Designing a nanobody against limpet D-dopachrome decarboxylase

The target is D-dopachrome decarboxylase from Patellogastropoda, the true limpets, or possibly one domain of it.

Target sequence: MPICVVHTSVKDEDIPEGFEKGMAEKVAEVLLKPLTNVTVIVHGGCRLYRKETTLPSCVVQLYSIGVFDAARNPTYTPPLIEFIRSQLKLAENRVVIHYREAEKYQFGQ

The binder is a 124-residue nanobody, numbered sequentially rather than by an antibody scheme.

Starting sequence: EVQLVESGGGLVRAGGSLRLSCAASLRSSSSTILASGWFRQDPGKEREFVAAINNNNGYTSYPDSVKGRFTISKDNARNAVYLQMNNLKPEDTAVYYCAVFVWDYRSKKLSNYWGQGTQVTVSS

Predicted structure:
Amino acid sequence: MPICVVHTSVKDEDIPEGFEKGMAEKVAEVLLKPLTNVTVIVHGGCRLYRKETTLPSCVVQLYSIGVFDAARNPTYTPPLIEFIRSQLKLAENRVVIHYREAEKYQFGQ
Amino acid sequence: EVQLVESGGGLVRAGGSLRLSCAASLRSSSSTILASGWFRQDPGKEREFVAAINNNNGYTSYPDSVKGRFTISKDNARNAVYLQMNNLKPEDTAVYYCAVFVWDYRSKKLSNYWGQGTQVTVSS
Repeated sequence: MPICVVHTSVKDEDIPEGFEKGMAEKVAEVLLKPLTNVTVIVHGGCRLYRKETTLPSCVVQLYSIGVFDAARNPTYTPPLIEFIRSQLKLAENRVVIHYREAEKYQFGQ
Repeated sequence: EVQLVESGGGLVRAGGSLRLSCAASLRSSSSTILASGWFRQDPGKEREFVAAINNNNGYTSYPDSVKGRFTISKDNARNAVYLQMNNLKPEDTAVYYCAVFVWDYRSKKLSNYWGQGTQVTVSS
């Protein structure tokens, strides 16, 4: 059950329509998880300070079961960052992804 | 494009060992292999992660169900990936797939390549 929380200083009106769906599709593709199991939350207009500046940026918290570790995480990063940068018009080094390995018992429905 | 050739499956008694092999070839200069791995699948179920090796840093990864029994390795000279499976159990019975995850710098595309699968059967 991937949960993707996107925090960006890009204002809500500047976030492309359908970004949530596009992000869900990219997460499903990259993690090899069913799209039907992916949830995306987008917080625009955040006050973000990163690498000594408030220039536009994005922090992503990505939770999932059985996919995150030191061997695999670097393989997810290029496609996820490229999607986010292209959609949100962000410069290099303005996106960070915090991967959170989770257990099934930590999710309730 | 990547071509994958798998081998090494078969029938083995519980407690035995098998070594799976997967040879890969990469045909594009703008592409790089990010990671190689093994997955397994029973009919009608989703593929289960078994092992991965990161091509840049060499880190390996395993789920708890096989950790300590299975070892992934690679041979850079032959562009091959291996899965050594020791102390096999009946629950390890599955079709095993080699996978290669390729990033193309030019097209900005991630592509997942899968072998045809090799059957591993562990009898009690």

The site comprises target residues E29, V30, P74, T75, Y76, P78, P79 and E82 in helices, and L32 and D69 through R72 in loops. All structures and binding effects here are computed, and none has been tested experimentally. Every substitution is in the binder, and each mutant is compared with the parent sequence, the best design up to that point.

1. In a word, the predicted effect of S28T in CDR1 is favorable. The starting design cannot be placed reliably on the target, and the new threonine makes no consistent contact, so contacts do not explain the gain. This mutant becomes the parent sequence.

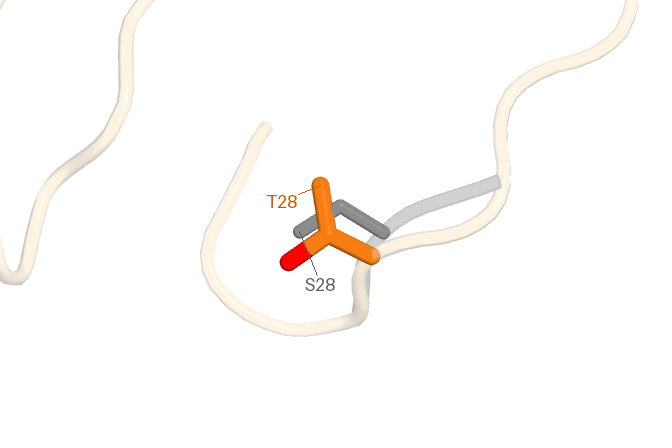
S28T, with the old side chain gray and the new one orange; target residues, blue in the close-ups, are too distant to appear here. Here and below, any dashes link polar atoms that lie close in one sampled model; the text goes by what most predictions agree on, which may be fewer bonds.

2. Once A35G is introduced in CDR1, the binder is predicted to bind more tightly. Alanine rests against target T75, whereas glycine only grazes it. Removing the methyl group may relieve crowding or free the backbone. The substitution is kept.

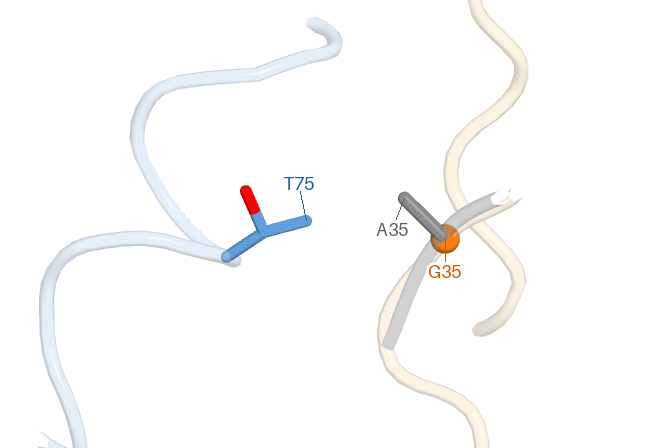
A35G beside target T75.

3. With N57F in CDR2, predicted binding about matches that of the parent sequence. Asparagine brushes target A70 and P74, while phenylalanine finds no lasting partner. Binder L34 gains contact with target P78, but binder N54 loses its hydrogen bond to the target A71 backbone, perhaps an even trade. N57 stays.

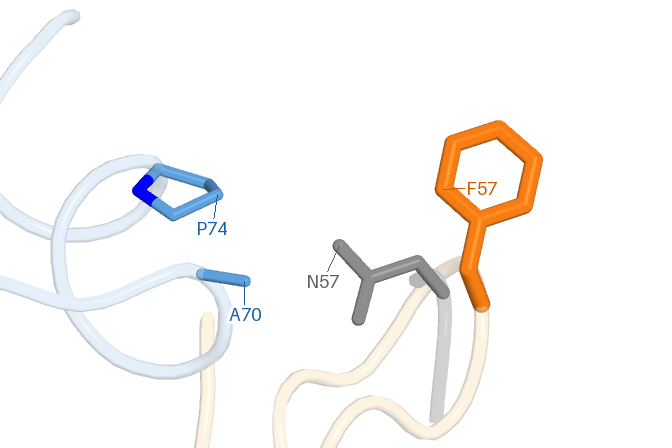
N57F near target A70 and P74.

4. The predicted verdict on F101K in CDR3 is much better. Phenylalanine lies against target L32; lysine instead hydrogen-bonds to the target V30 backbone and lies along T75 and Y76. Its slender chain and terminal amine plausibly suit a spot needing both nonpolar contact and a hydrogen-bond donor. Binder L110 also gains contact with target E29, while binder N112 bonds to the E29 backbone and meets target L32. K101 is carried forward.

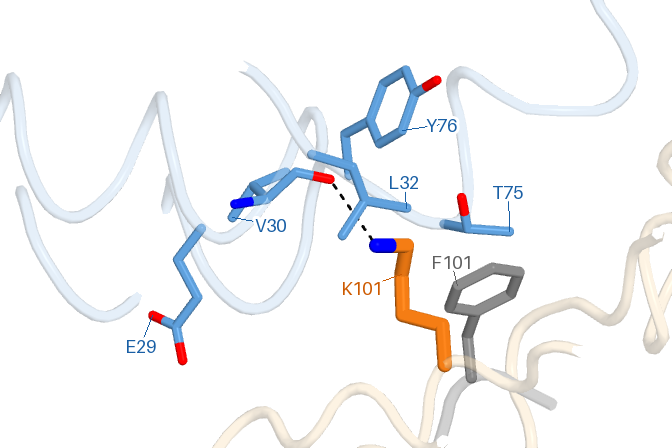
F101K with target E29, V30, L32, T75 and Y76.

5. Once L34Y is made in CDR1, predicted binding is far weaker. Leucine sits against target T75, but the tyrosine mutant has no dependable modeled position on the target. The larger, rigid ring may not fit, and L34 is retained.

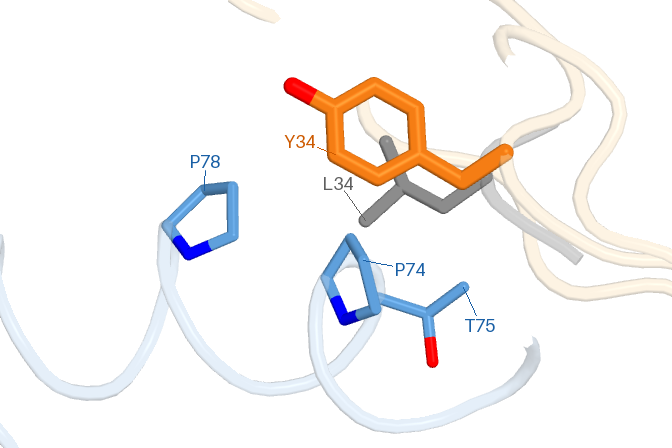
L34Y near target P74, T75 and P78.

6. With N112Q in CDR3, the modeled target is engaged far less well. Glutamine preserves contact with target L32 but loses the bond to the E29 backbone. Binder K101 trades its V30 bond for one to target T75 and leaves Y76, while binder L110 leaves target E29. One extra methylene apparently unsettles the whole network, so N112 stays.

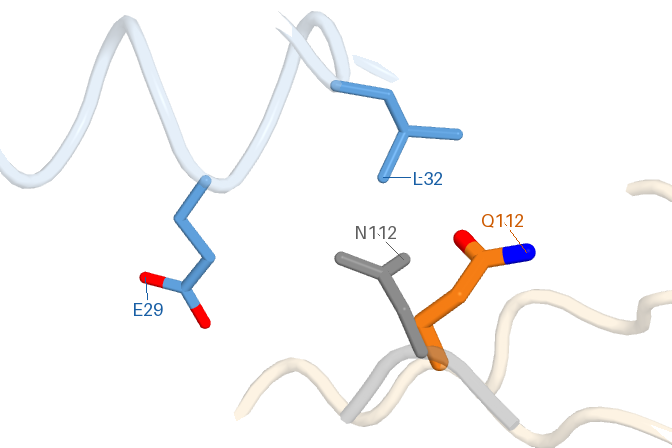
N112Q with target E29 and L32.

7. In short, S61L in CDR2 is predicted to be much worse. The serine hydroxyl hydrogen-bonds to target D69. Leucine cannot do so and brings nonpolar bulk toward a carboxylate, which may be why no reliable complex emerges. S61 is retained.

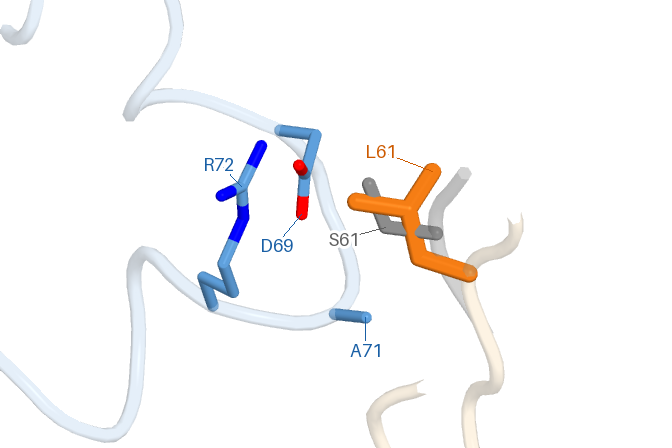
S61L near target D69, A71 and R72.

8. Once W103F is introduced in CDR3, the binder is expected to bind about as before. Either ring covers target P78, P79 and E82, and binder Y105 gains contact with P78. Prolines pair well with aromatic faces, and the smaller ring seems sufficient. Without a clear gain, W103 stays.

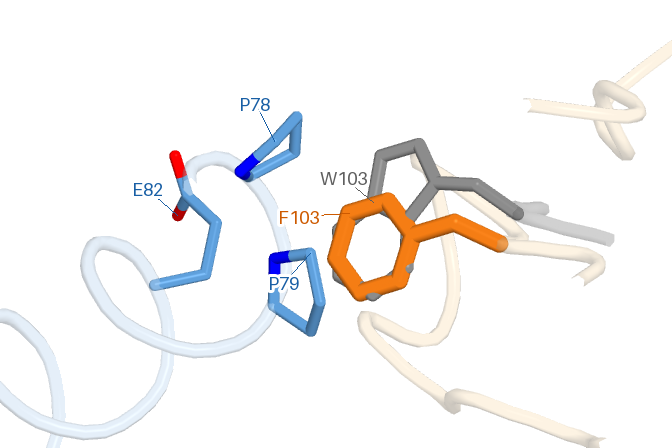
W103F with target P78, P79 and E82.

9. With K101Y in place, predicted binding falls far below that of the parent sequence. Lysine's bond to target V30 and its contacts with T75 and Y76 give way to an uncertain binding arrangement. Tyrosine can donate a hydrogen bond, but probably lacks the flexibility needed here. K101 remains.

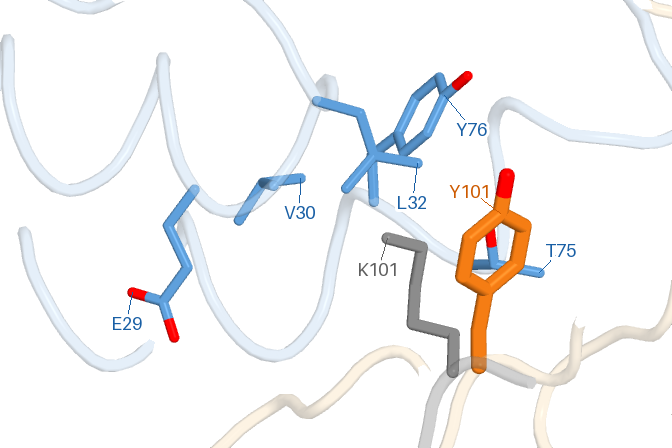
K101Y near target E29, V30, L32, T75 and Y76.

10. Summed up, L110I in CDR3 is strongly unfavorable in the prediction. Leucine touches target E29, V30 and P79, whereas isoleucine misses V30. The two are isomers, so the branch position, rather than hydrophobicity, seems to matter. L110 stays.

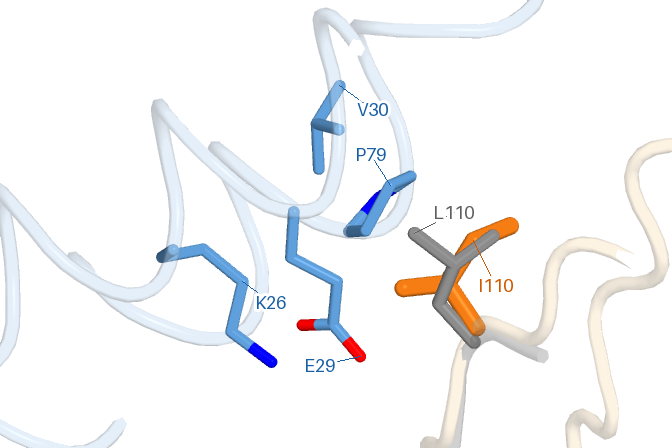
L110I near target K26, E29, V30 and P79.

11. Once Y59L in CDR2 and K109D in CDR3 are combined, predicted binding is tighter. Leucine covers target A70 and A71 as tyrosine does, and neither residue at binder position 109 holds a contact. The contacts do not explain the gain, and neither substitution can be credited alone. Both enter the parent sequence.

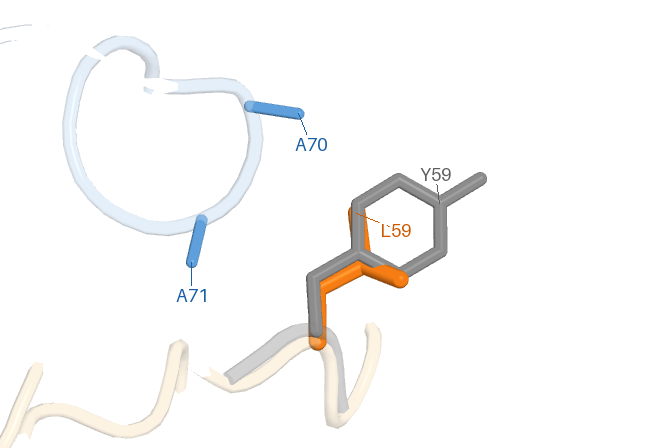
Y59L with target A70 and A71.

12. With A52K in CDR2, the target is predicted to be engaged far more poorly. Alanine fits against target R72, while the lysine mutant cannot be placed with confidence. A long cation beside arginine plausibly causes crowding and repulsion. A52 is kept.

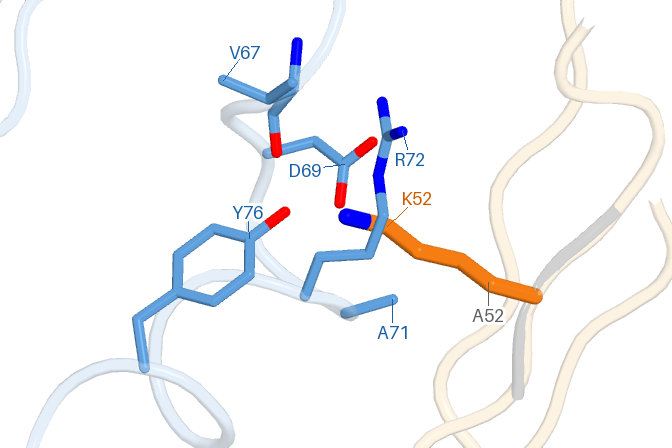
A52K, laid onto the earlier design's pose, near target V67, D69, A71, R72 and Y76.

13. The computed verdict on K101W with L110Q is much worse. Tryptophan gives up lysine's contacts with target V30, T75 and Y76 and merely skims L32. Glutamine keeps target P79 but loses E29 and V30, and binder N112 leaves target L32. Either substitution could be responsible, and neither is kept.

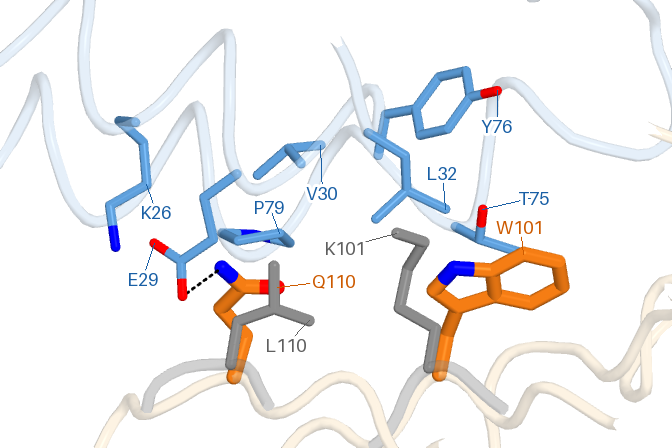
K101W and L110Q near target K26, E29, V30, L32, T75, Y76 and P79.

14. Once L34T and N54V (CDR2) are made together, modeled binding is far looser, and the complex becomes uncertain. In the parent sequence, L34 meets target T75, while N54 touches target A71 and bonds to its backbone. Threonine offers less nonpolar surface and valine's side chain cannot hydrogen-bond, but their effects cannot be separated. Both are discarded.

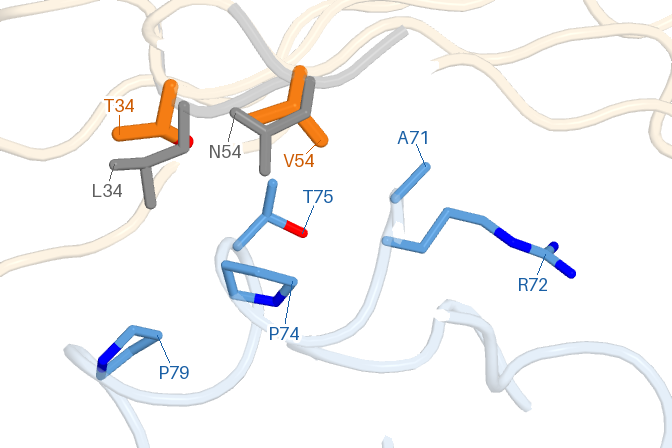
L34T and N54V near target A71, R72, P74, T75 and P79.

15. With G35L and W103Q in place, predicted binding is much weaker. Leucine reaches target R72 and T75, more than glycine does, but glutamine abandons target P78, P79 and E82. Binder L34 loses target T75, and binder K101 loses its V30 bond and Y76 contact. Crowding, loss of the ring, or both may be responsible. Neither substitution is kept.

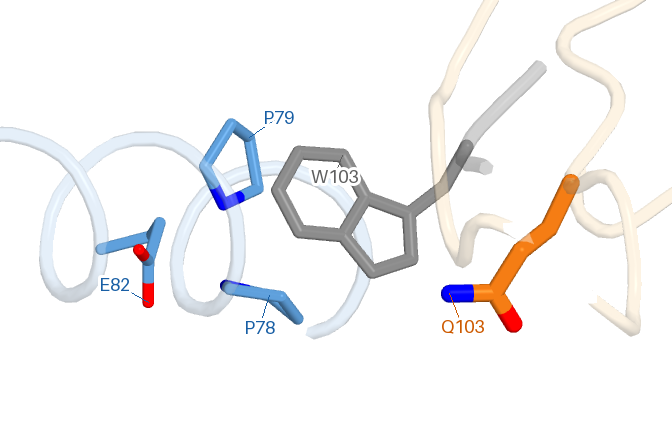
W103Q near target P78, P79 and E82.

16. In brief, L110N is predicted to be far worse. Asparagine hydrogen-bonds to target K26 and E29 and keeps P79, but loses leucine's snug fit against E29 and V30. Hydrogen bonds that must compete with water apparently cannot replace that nonpolar contact. L110 remains.

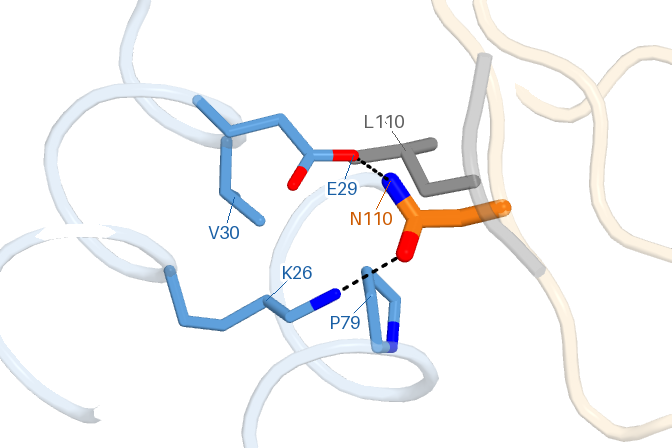
L110N with target K26, E29, V30 and P79.

17. Once L34A and K101R are introduced, predicted binding is weaker. Alanine still meets target T75. Arginine preserves lysine's contacts with target V30, T75 and Y76 and adds a hydrogen bond to T75, but binder L110 loses target E29. The cost could lie with the smaller alanine or the bulkier arginine. The parent sequence stands.

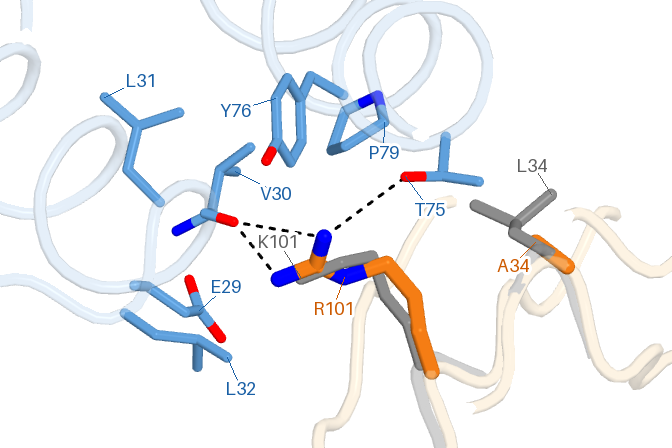
L34A and K101R near target E29, V30, L31, L32, T75, Y76 and P79.

18. With L110R in place, modeled engagement is far poorer. Arginine might be expected to pair with target E29, but it only grazes that residue and loses leucine's contacts with V30 and P79. Every replacement tried here loses V30, suggesting that this contact matters. L110 is retained.

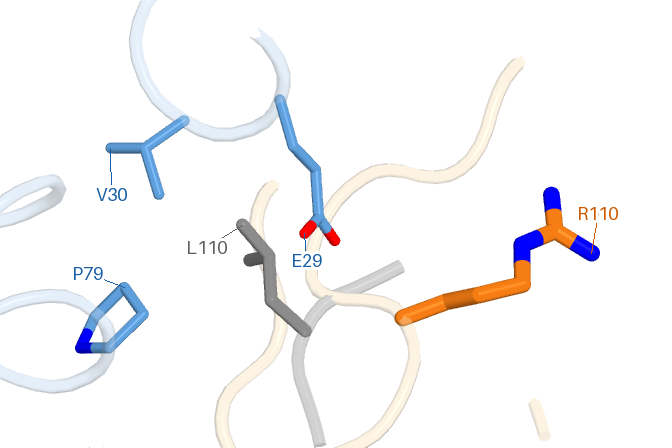
L110R near target E29, V30 and P79.

The best design overall is mutant 11, carrying S28T, A35G, Y59L, F101K and K109D. It is predicted to bind far better than the starting sequence, with a confidently modeled interface.

Final sequence: EVQLVESGGGLVRAGGSLRLSCAASLRTSSSTILGSGWFRQDPGKEREFVAAINNNNGLTSYPDSVKGRFTISKDNARNAVYLQMNNLKPEDTAVYYCAVKVWDYRSKDLSNYWGQGTQVTVSS

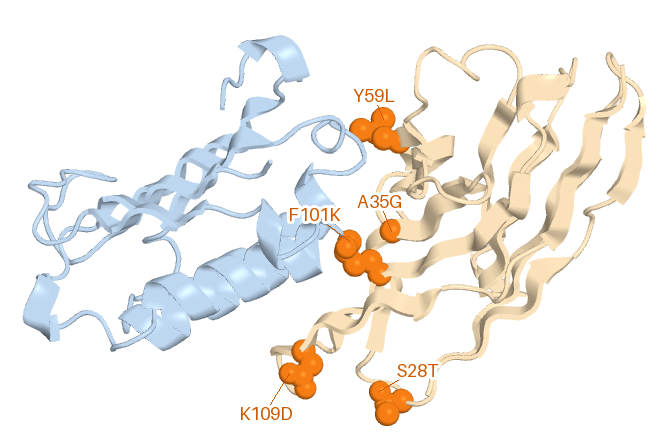
The final complex, with the target pale blue, the binder pale orange and side chains that differ from the start as orange spheres.

Against this target, the predictions favor a CDR3 with lysine at 101 and asparagine at 112, bonding to the target backbone at V30 and E29. They favor leucine at 110 against target E29, V30 and P79, and tryptophan or phenylalanine at 103 over target P78, P79 and E82. Binder K108 also meets E82, and framework F39 and W114 cover target L32, though these positions are not varied.

Along target D69 to R72, the preferred binder has serine at 61 and asparagine at 54 for hydrogen bonds, leucine at 59, and a small alanine at 52, which joins framework F49 against R72. Beside target T75, it has leucine at 34 and glycine at 35. The predictions argue against aromatic rings at binder positions 34 and 101, bulk at 52 and 61, a longer amide at 112, and polar or beta-branched residues at 110.